The starting design was a 124-residue nanobody (VHH) set against a YokU family protein from Bacillaceae.

Target sequence: MQCKWCNSVNAFDSLEPAYWELPDGTRAVEMKDVPSIKCPDCDMVYIEEDMIEKIETHLMLINTKNLGATFTFKEFMDQPTLLKKNYFALNENS

Starting nanobody: QVQLQESGGGLVQAGGSLRLSCAASEHIDDIIMMGWFRQAPGKEREFVAAIRWSGGSTYYADSVKGRFTISRDNAKRTQYLQMSSLKPEDTAVYYCAAAAPIGTESSRVYKEYWGQGTQVTVSS

Backbone model:
């Protein structure tokens, strides 16, 4: 596939560790096996923008107290989310 | 606060030259890569050129090879794009981009920083 940073056609899908700051700014967590793109020609390792948005959106929708300091992408995505309807019910006073 | 500041865009005749500059804020720690992307109206943003901050390796899109040269000045935290032999199809907004680690140096995820863009218009 094409690398966004050097235009090489030799980029490939990879599973990589990544660090994320929690939305409340209290701590950083290590997420293992994050779907990433690795380029052997420029040595960049990056996550596509739509995947970054997916991860950051999910962080806003889960109870982060259930996560330790280190977990996999699968464990992260498997966390229960607040249903849109339940979320609005929790904020009915506003 | 502006984290990447572009300059040097403008109007130029076909066959002409322009030099773009982009300075990175001191608040961006441990820059690994800087580059240029462009977007013409109604088109997707496309890669133009990049330079690895350590070592200075350069990478170019096929459409600009031999016409554009990317360089950097680490002390000034600035990258440059020398554009020569400009064509009407080079007309676009040119965006400066940088990649740097999130958080600590041990992170394997790079945060992308983007400038506001500078217009380059090449008339026939």

Residues are numbered sequentially along each chain, not by an antibody scheme. All structures and outcomes here were computed from predicted interfaces, not measured.

The binder surrounded Trp5, in a target loop, with Met33, Phe37, Phe47, Ala97, Ala99 and Glu112. In CDR2, Tyr59 lay against the target's Cys6 and Cys42, and Arg52 hydrogen-bonded to the Cys42 backbone. CDR3 reached across target strands bearing Ala18, Tyr19, Met44, Val45 and Ile47. This design was the first baseline, the best so far against which a trial was judged.

Trial 1, A99R+K111Y, altered CDR3, where Ala99 rested on the target's Trp5 and Lys111 had no steady partner. Predicted affinity decreased sharply. The complex could not be placed reliably. Arginine may have been too large beside Trp5, though neither mutation was tested alone.

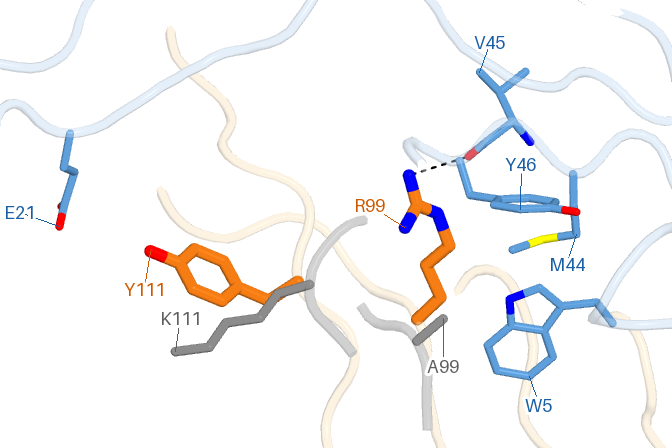
A99R+K111Y near target Trp5, Met44, Val45 and Tyr46, with old side chains gray, new ones orange and target residues blue. Dashes in these pictures mark polar contacts in a single prediction; the description keeps to bonds found in a majority of the models.

Trial 2 was A50L+R108I. Ala50 in CDR2 grazed the target's Trp5, and Arg108 in CDR3 brushed its Glu16, Pro17 and Val45. The modelled interaction got much weaker, with no dependable pose. Crowding of Trp5 by leucine is one possible cause.

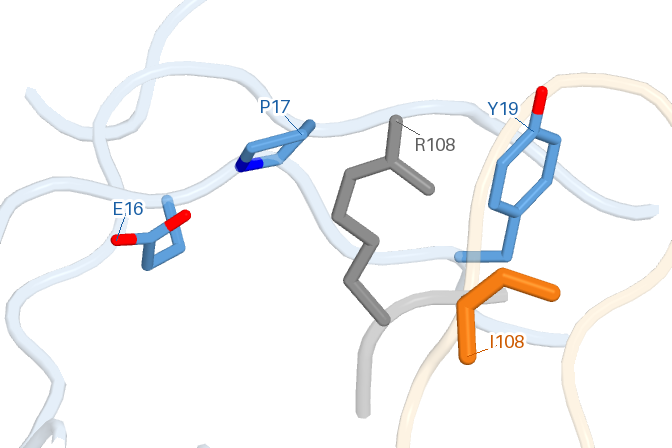
R108I, overlaid on the baseline pose, with target Glu16, Pro17 and Tyr19.

In trial 3, R52N+S107D replaced the arginine bonded to the target's Cys42 backbone and the serine lying against its Tyr19. The pair was predicted to impair binding, and the pose became uncertain. Asparagine may have fallen short of Cys42, or aspartate's charge may have been poorly accommodated.

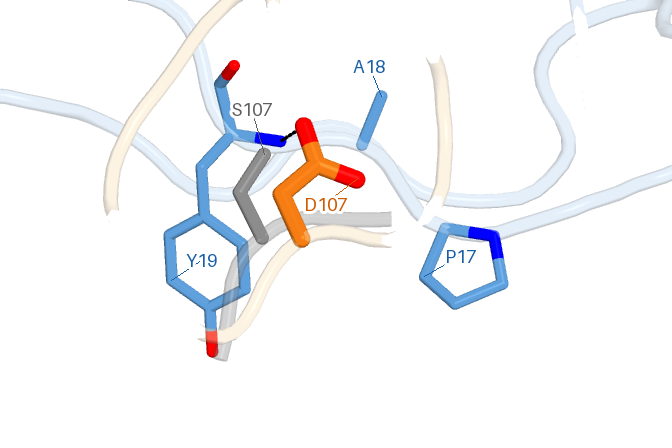
S107D with target Pro17, Ala18 and Tyr19.

Trial 4 made M33Y+Y110F. Met33 in CDR1 touched the target's Trp5, Cys42 and Met44, while Tyr110 in CDR3 touched Met44 and Val45. The variant came out behind in the prediction and lacked a reliable pose. A rigid ring may fit poorly where flexible methionine sat, but the lost hydroxyl at 110 could also matter.

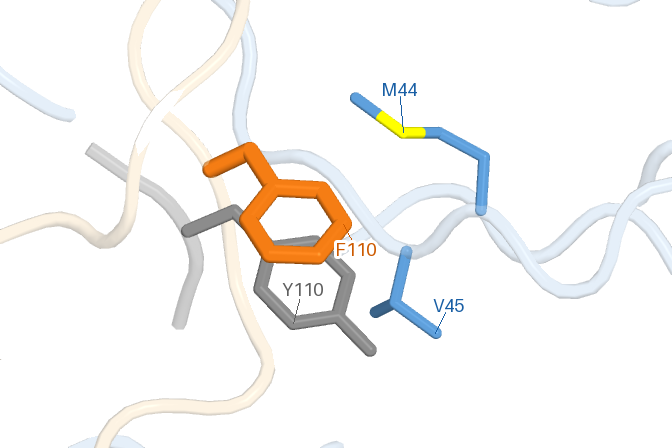
Y110F with target Met44 and Val45.

Trial 5, R108P+K111R, changed the arginine that skimmed the target's Glu16, Pro17 and Val45, and the lysine without a steady contact. Predicted affinity increased, and both mutations entered the baseline. Pro108 packed against the target's Pro17 and Tyr19, while Arg111 formed salt bridges to Glu49 and Glu56 and leaned on Ile52, all helical target residues.

Elsewhere in CDR3, Ile102 reached the target's Ile52, and Thr104 settled against Tyr19 with a hydrogen bond between their backbones. The binder lost the packing of Ser107 on Tyr19 and of Tyr110 on Val45. Proline plausibly stiffened the loop while arginine matched an acidic surface, but their shares cannot be separated.

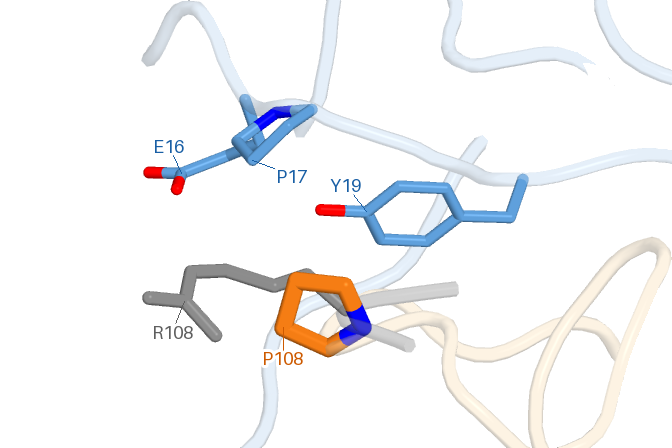
R108P with target Glu16, Pro17 and Tyr19.

Trial 6, G103F, put a ring on a CDR3 glycine that only grazed the target's Tyr19 and Trp20. It was computed to be unfavorable. Phe103 packed against both, as well as Glu21 and Ala28, and the binder's Ser107 regained packing on Tyr19. However, the binder's Thr104 and Ser107 lost their hydrogen bonds to the Tyr19 backbone, which apparently outweighed the added contact.

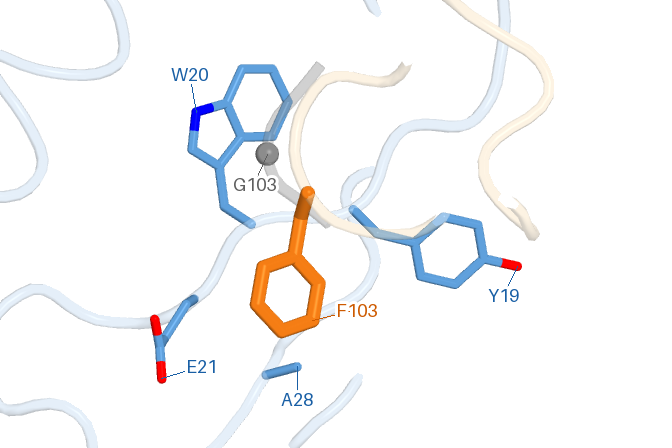
G103F with target Tyr19, Trp20, Glu21 and Ala28.

In trial 7, P108E removed the proline seated on the target's Pro17 and Tyr19. The modelled interaction got weaker. Glu108 made only glancing contact with the target's Glu16 and Val45, and the binder's Thr104 stopped packing on Tyr19. Losing the ring and bringing a negative charge near Glu16 probably both cost something.

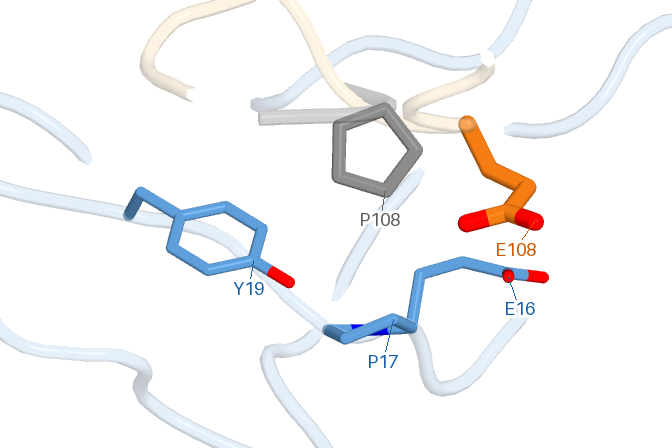
P108E with target Glu16, Pro17 and Tyr19.

Trial 8 combined A50V+I102T. Ala50 now packed against the target's Trp5, and Ile102 against its Trp20, Ile47 and Ile52. Predicted affinity fell. Val50 stayed on Trp5, while Thr102 traded its packing for a hydrogen bond to the target's Tyr19 backbone. The binder's Thr104 and Ser107 lost their bonds to that backbone, and Pro108 slipped off Tyr19. Threonine may have competed with its neighbors, although valine could have contributed.

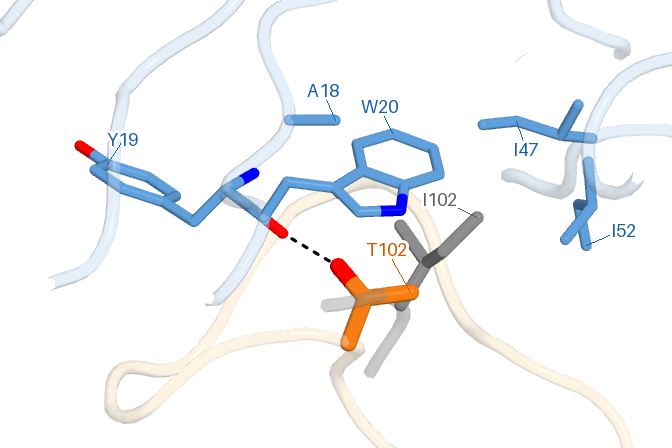
I102T with target Ala18, Tyr19, Trp20, Ile47 and Ile52.

Trial 9, Y59R, exchanged the CDR2 ring covering the target's Cys6 and Cys42. This was predicted to impair binding. Arg59 kept those contacts and hydrogen-bonded to the target's Asp41 backbone, and the binder's Glu112 gained a hydrogen bond to Trp5. The contacts do not explain the loss, though a flat ring may cover cysteines better.

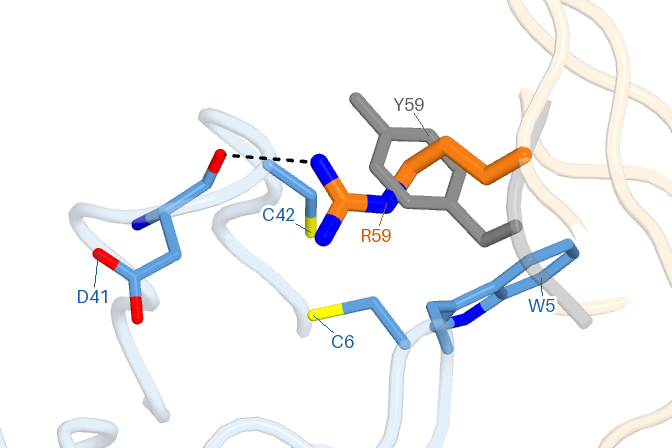
Y59R with target Trp5, Cys6, Asp41 and Cys42.

Trial 10 was G35L+S107T. Gly35 in CDR1 lay just within reach of the target's Trp5, and Ser107 hydrogen-bonded to its Tyr19 backbone. The design came out far behind in the prediction, without a trustworthy pose. Leucine might have filled space that Trp5 needed, or threonine's methyl might have disturbed CDR3.

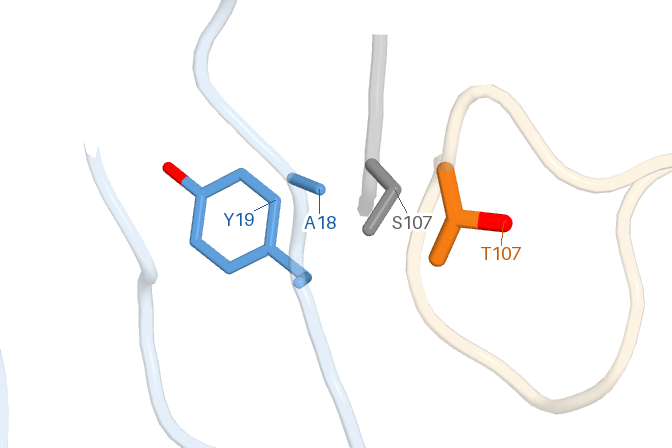
S107T with target Ala18 and Tyr19.

Trial 11, G35L+Y110L, changed the same glycine along with Tyr110, which packed on the target's Met44 and paired its backbone with Val45 and Ile47. Predicted affinity dropped steeply, and no reliable pose emerged. Suspicion falls on Leu35, shared with trial 10, but it was never isolated.

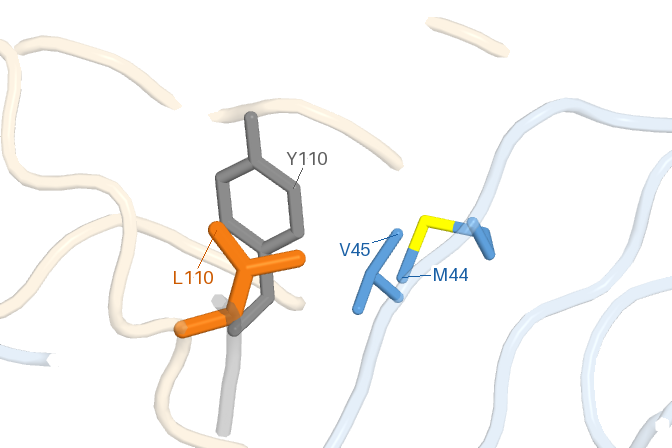
Y110L, overlaid on the baseline pose, with target Met44 and Val45.

In trial 12, A99I+G103F enlarged the alanine on the target's Trp5 and the glycine beside its Tyr19 and Trp20. The pair was computed to be strongly unfavorable, and the binding mode was left unresolved. G103F alone had cost less and retained a pose, suggesting that branched isoleucine added strain beside Trp5.

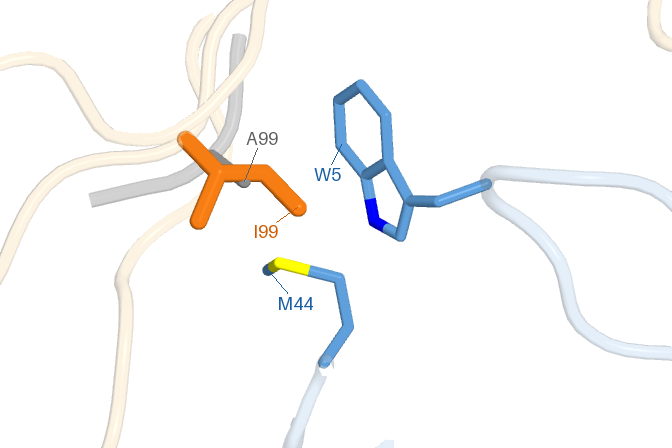
A99I with target Trp5 and Met44.

Trial 13, A99S, added a hydroxyl to that same alanine on the target's Trp5. Predicted affinity was essentially unchanged, and the baseline kept alanine. Ser99 still packed on Trp5, presumably because it is nearly as small.

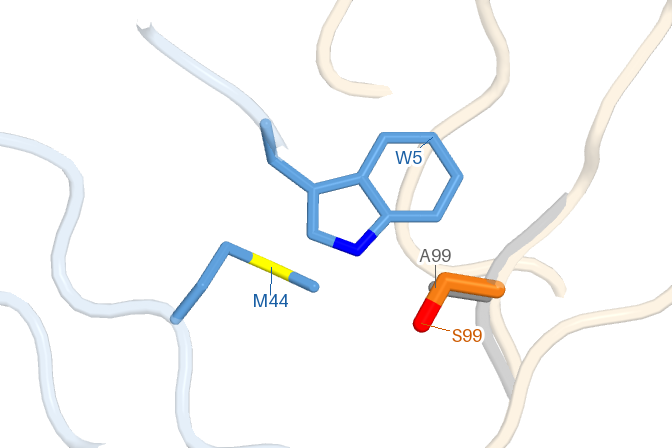
A99S with target Trp5 and Met44.

Trial 14 made I102A+T104S. Ile102 lay against the target's Trp20, Ile47 and Ile52, and Thr104 both packed on Tyr19 and bonded to its backbone. The modelled interaction got much stronger, and both mutations were carried forward. Ser104 preserved threonine's interactions, while Ala102 only brushed the target's Tyr19, Trp20, Ile47 and Ile52. The contacts alone do not account for the gain. Dropping both branched side chains may have let CDR3 settle more comfortably on the strand.

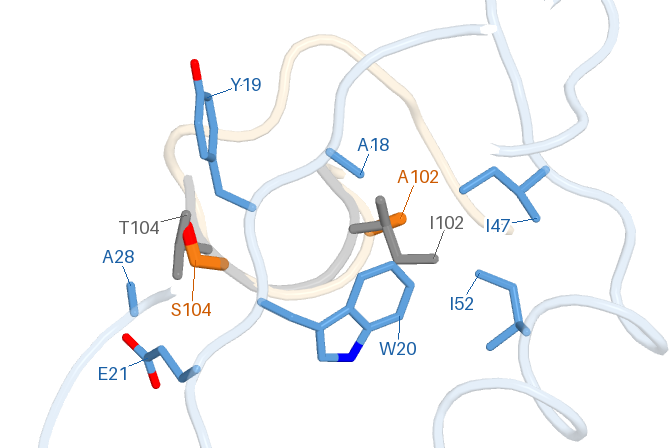
I102A+T104S with target Ala18, Tyr19, Trp20, Ile47 and Ile52.

Trial 15, A99N, replaced an alanine that now touched the target's Met44 as well as Trp5. It was predicted to impair binding severely. Asn99 kept both contacts, and the binder's Met33 and Glu112 gained packing on Cys42 and Trp5, respectively. But its Ile32 left Met44, and Ser104 and Ser107 lost hydrogen bonds to the target's Tyr19 backbone. Since serine had been tolerated, the larger amide probably displaced CDR3.

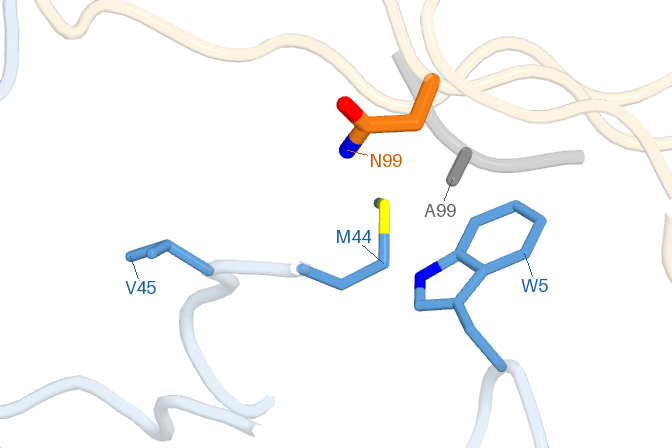
A99N with target Trp5, Met44 and Val45.

Trial 16 was E112T. This CDR3 glutamate formed a salt bridge with the target's Lys4 but also pressed against the like-charged Glu49. The variant came out ahead in the prediction and became the baseline. Thr112 hydrogen-bonded to Lys4 and packed on Trp5. A neutral side chain likely relieved the repulsion while keeping a polar link to the lysine.

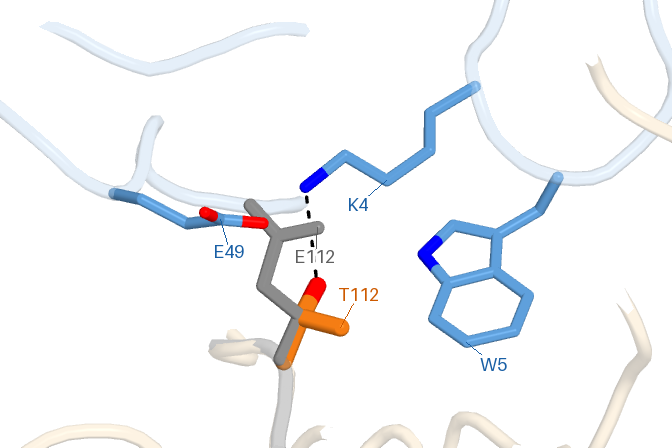
E112T with target Lys4, Trp5 and Glu49.

In trial 17, G103I substituted the glycine skirting the target's Tyr19 and Trp20. Predicted affinity decreased greatly. Ile103 packed on Trp20, but the binder's Val109 lost contact with the target's Ala18. Together with trial 6, this suggests that the loop needs glycine's small size or backbone freedom here.

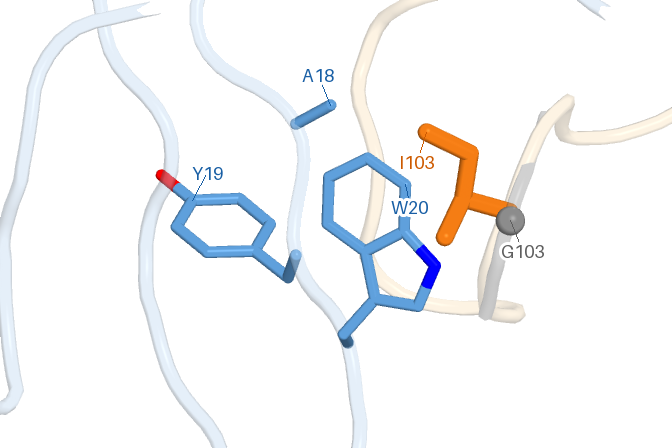
G103I with target Ala18, Tyr19 and Trp20.

Trial 18, S107A+Y110K, changed the serine bonded to the target's Tyr19 backbone and the tyrosine that lay on Met44 and paired with Val45 and Ile47. The modelled interaction weakened markedly. Ala107 packed on Tyr19 without the hydrogen bond, and Lys110 kept Met44 and the Val45 pairing but lost that with Ile47. CDR3's hold had seemingly loosened on both strands.

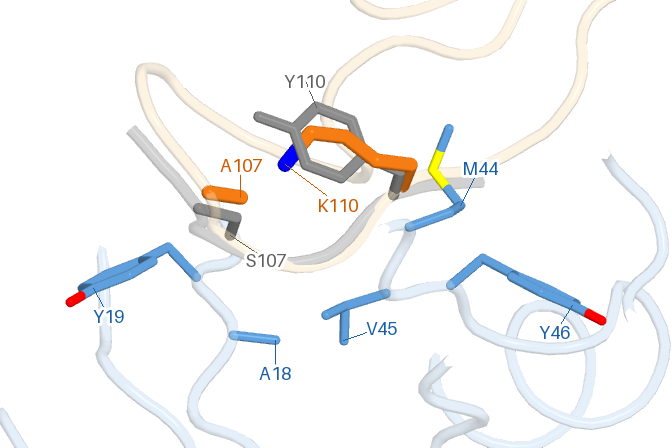
S107A+Y110K with target Ala18, Tyr19, Met44, Val45 and Tyr46.

Trial 19, S107G+Y110F, removed the hydroxyls from those same two residues, on the target's Tyr19 and Met44. It was computed to be highly unfavorable. Phe110 retained tyrosine's packing and backbone pairing, whereas Gly107 hardly reached Tyr19. That points toward the missing serine hydrogen bond, although Y110F was never tested alone.

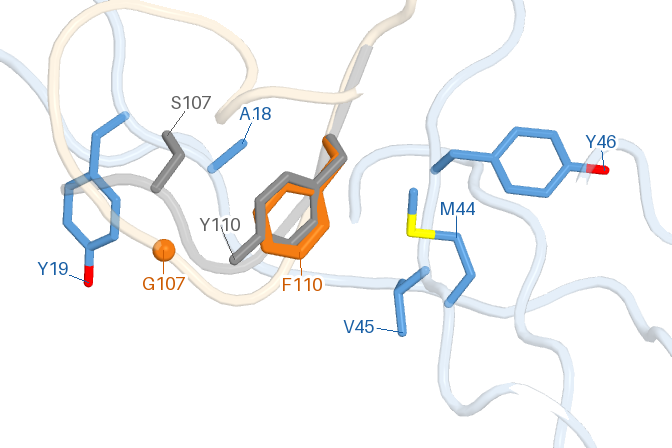
S107G+Y110F with target Ala18, Tyr19, Met44, Val45 and Tyr46.

The best design overall came from trial 16 and carried I102A+T104S+R108P+K111R+E112T, all in CDR3. Its interface was confidently modelled, and its predicted affinity was far above that of the start.

Final nanobody: QVQLQESGGGLVQAGGSLRLSCAASEHIDDIIMMGWFRQAPGKEREFVAAIRWSGGSTYYADSVKGRFTISRDNAKRTQYLQMSSLKPEDTAVYYCAAAAPAGSESSPVYRTYWGQGTQVTVSS

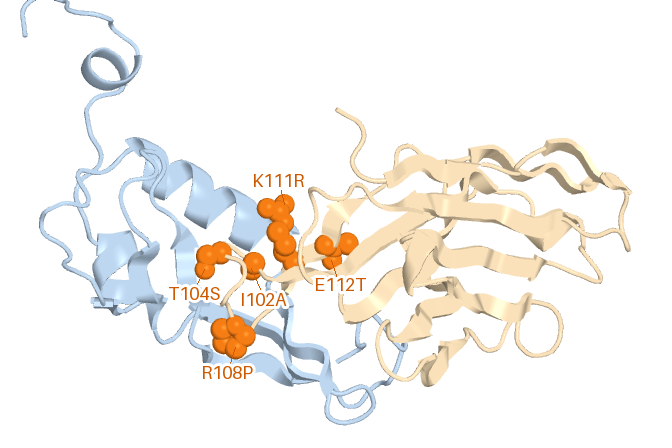
The final complex, with the target pale blue, the binder pale orange and side chains that differ from the start as orange spheres.

Against this target, the predictions favor a close-fitting pocket for Trp5, lined by the binder's Met33, Phe47 and small residues at 35, 50, 97 and 99. Position 99 accepted alanine or serine, and every variant with a larger residue at 35, 50 or 99 fell behind, though most carried a second mutation. Over the target's Cys6 and Cys42, tyrosine at 59 was preferred to arginine, with Arg52 bonding to the Cys42 backbone.

Along the target's strands, the predictions favor backbone hydrogen bonds over added bulk. The binder's Ser104 and Ser107 held the Tyr19 backbone, with compact Ala102 and Gly103 nearby and Pro108 on the target's Pro17 and Tyr19. The binder's Val109 supplied nonpolar packing, and Tyr110 covered Met44 while pairing with Val45 and Ile47.

Near the target's acidic helical residues, they favor arginine at 111, reaching Glu56, and neutral threonine at 112. The things to avoid are acidic side chains near the target's Glu16 or Glu49, bulk at binder positions 99 and 103, and new contacts gained at the expense of the hydrogen bonds to Tyr19.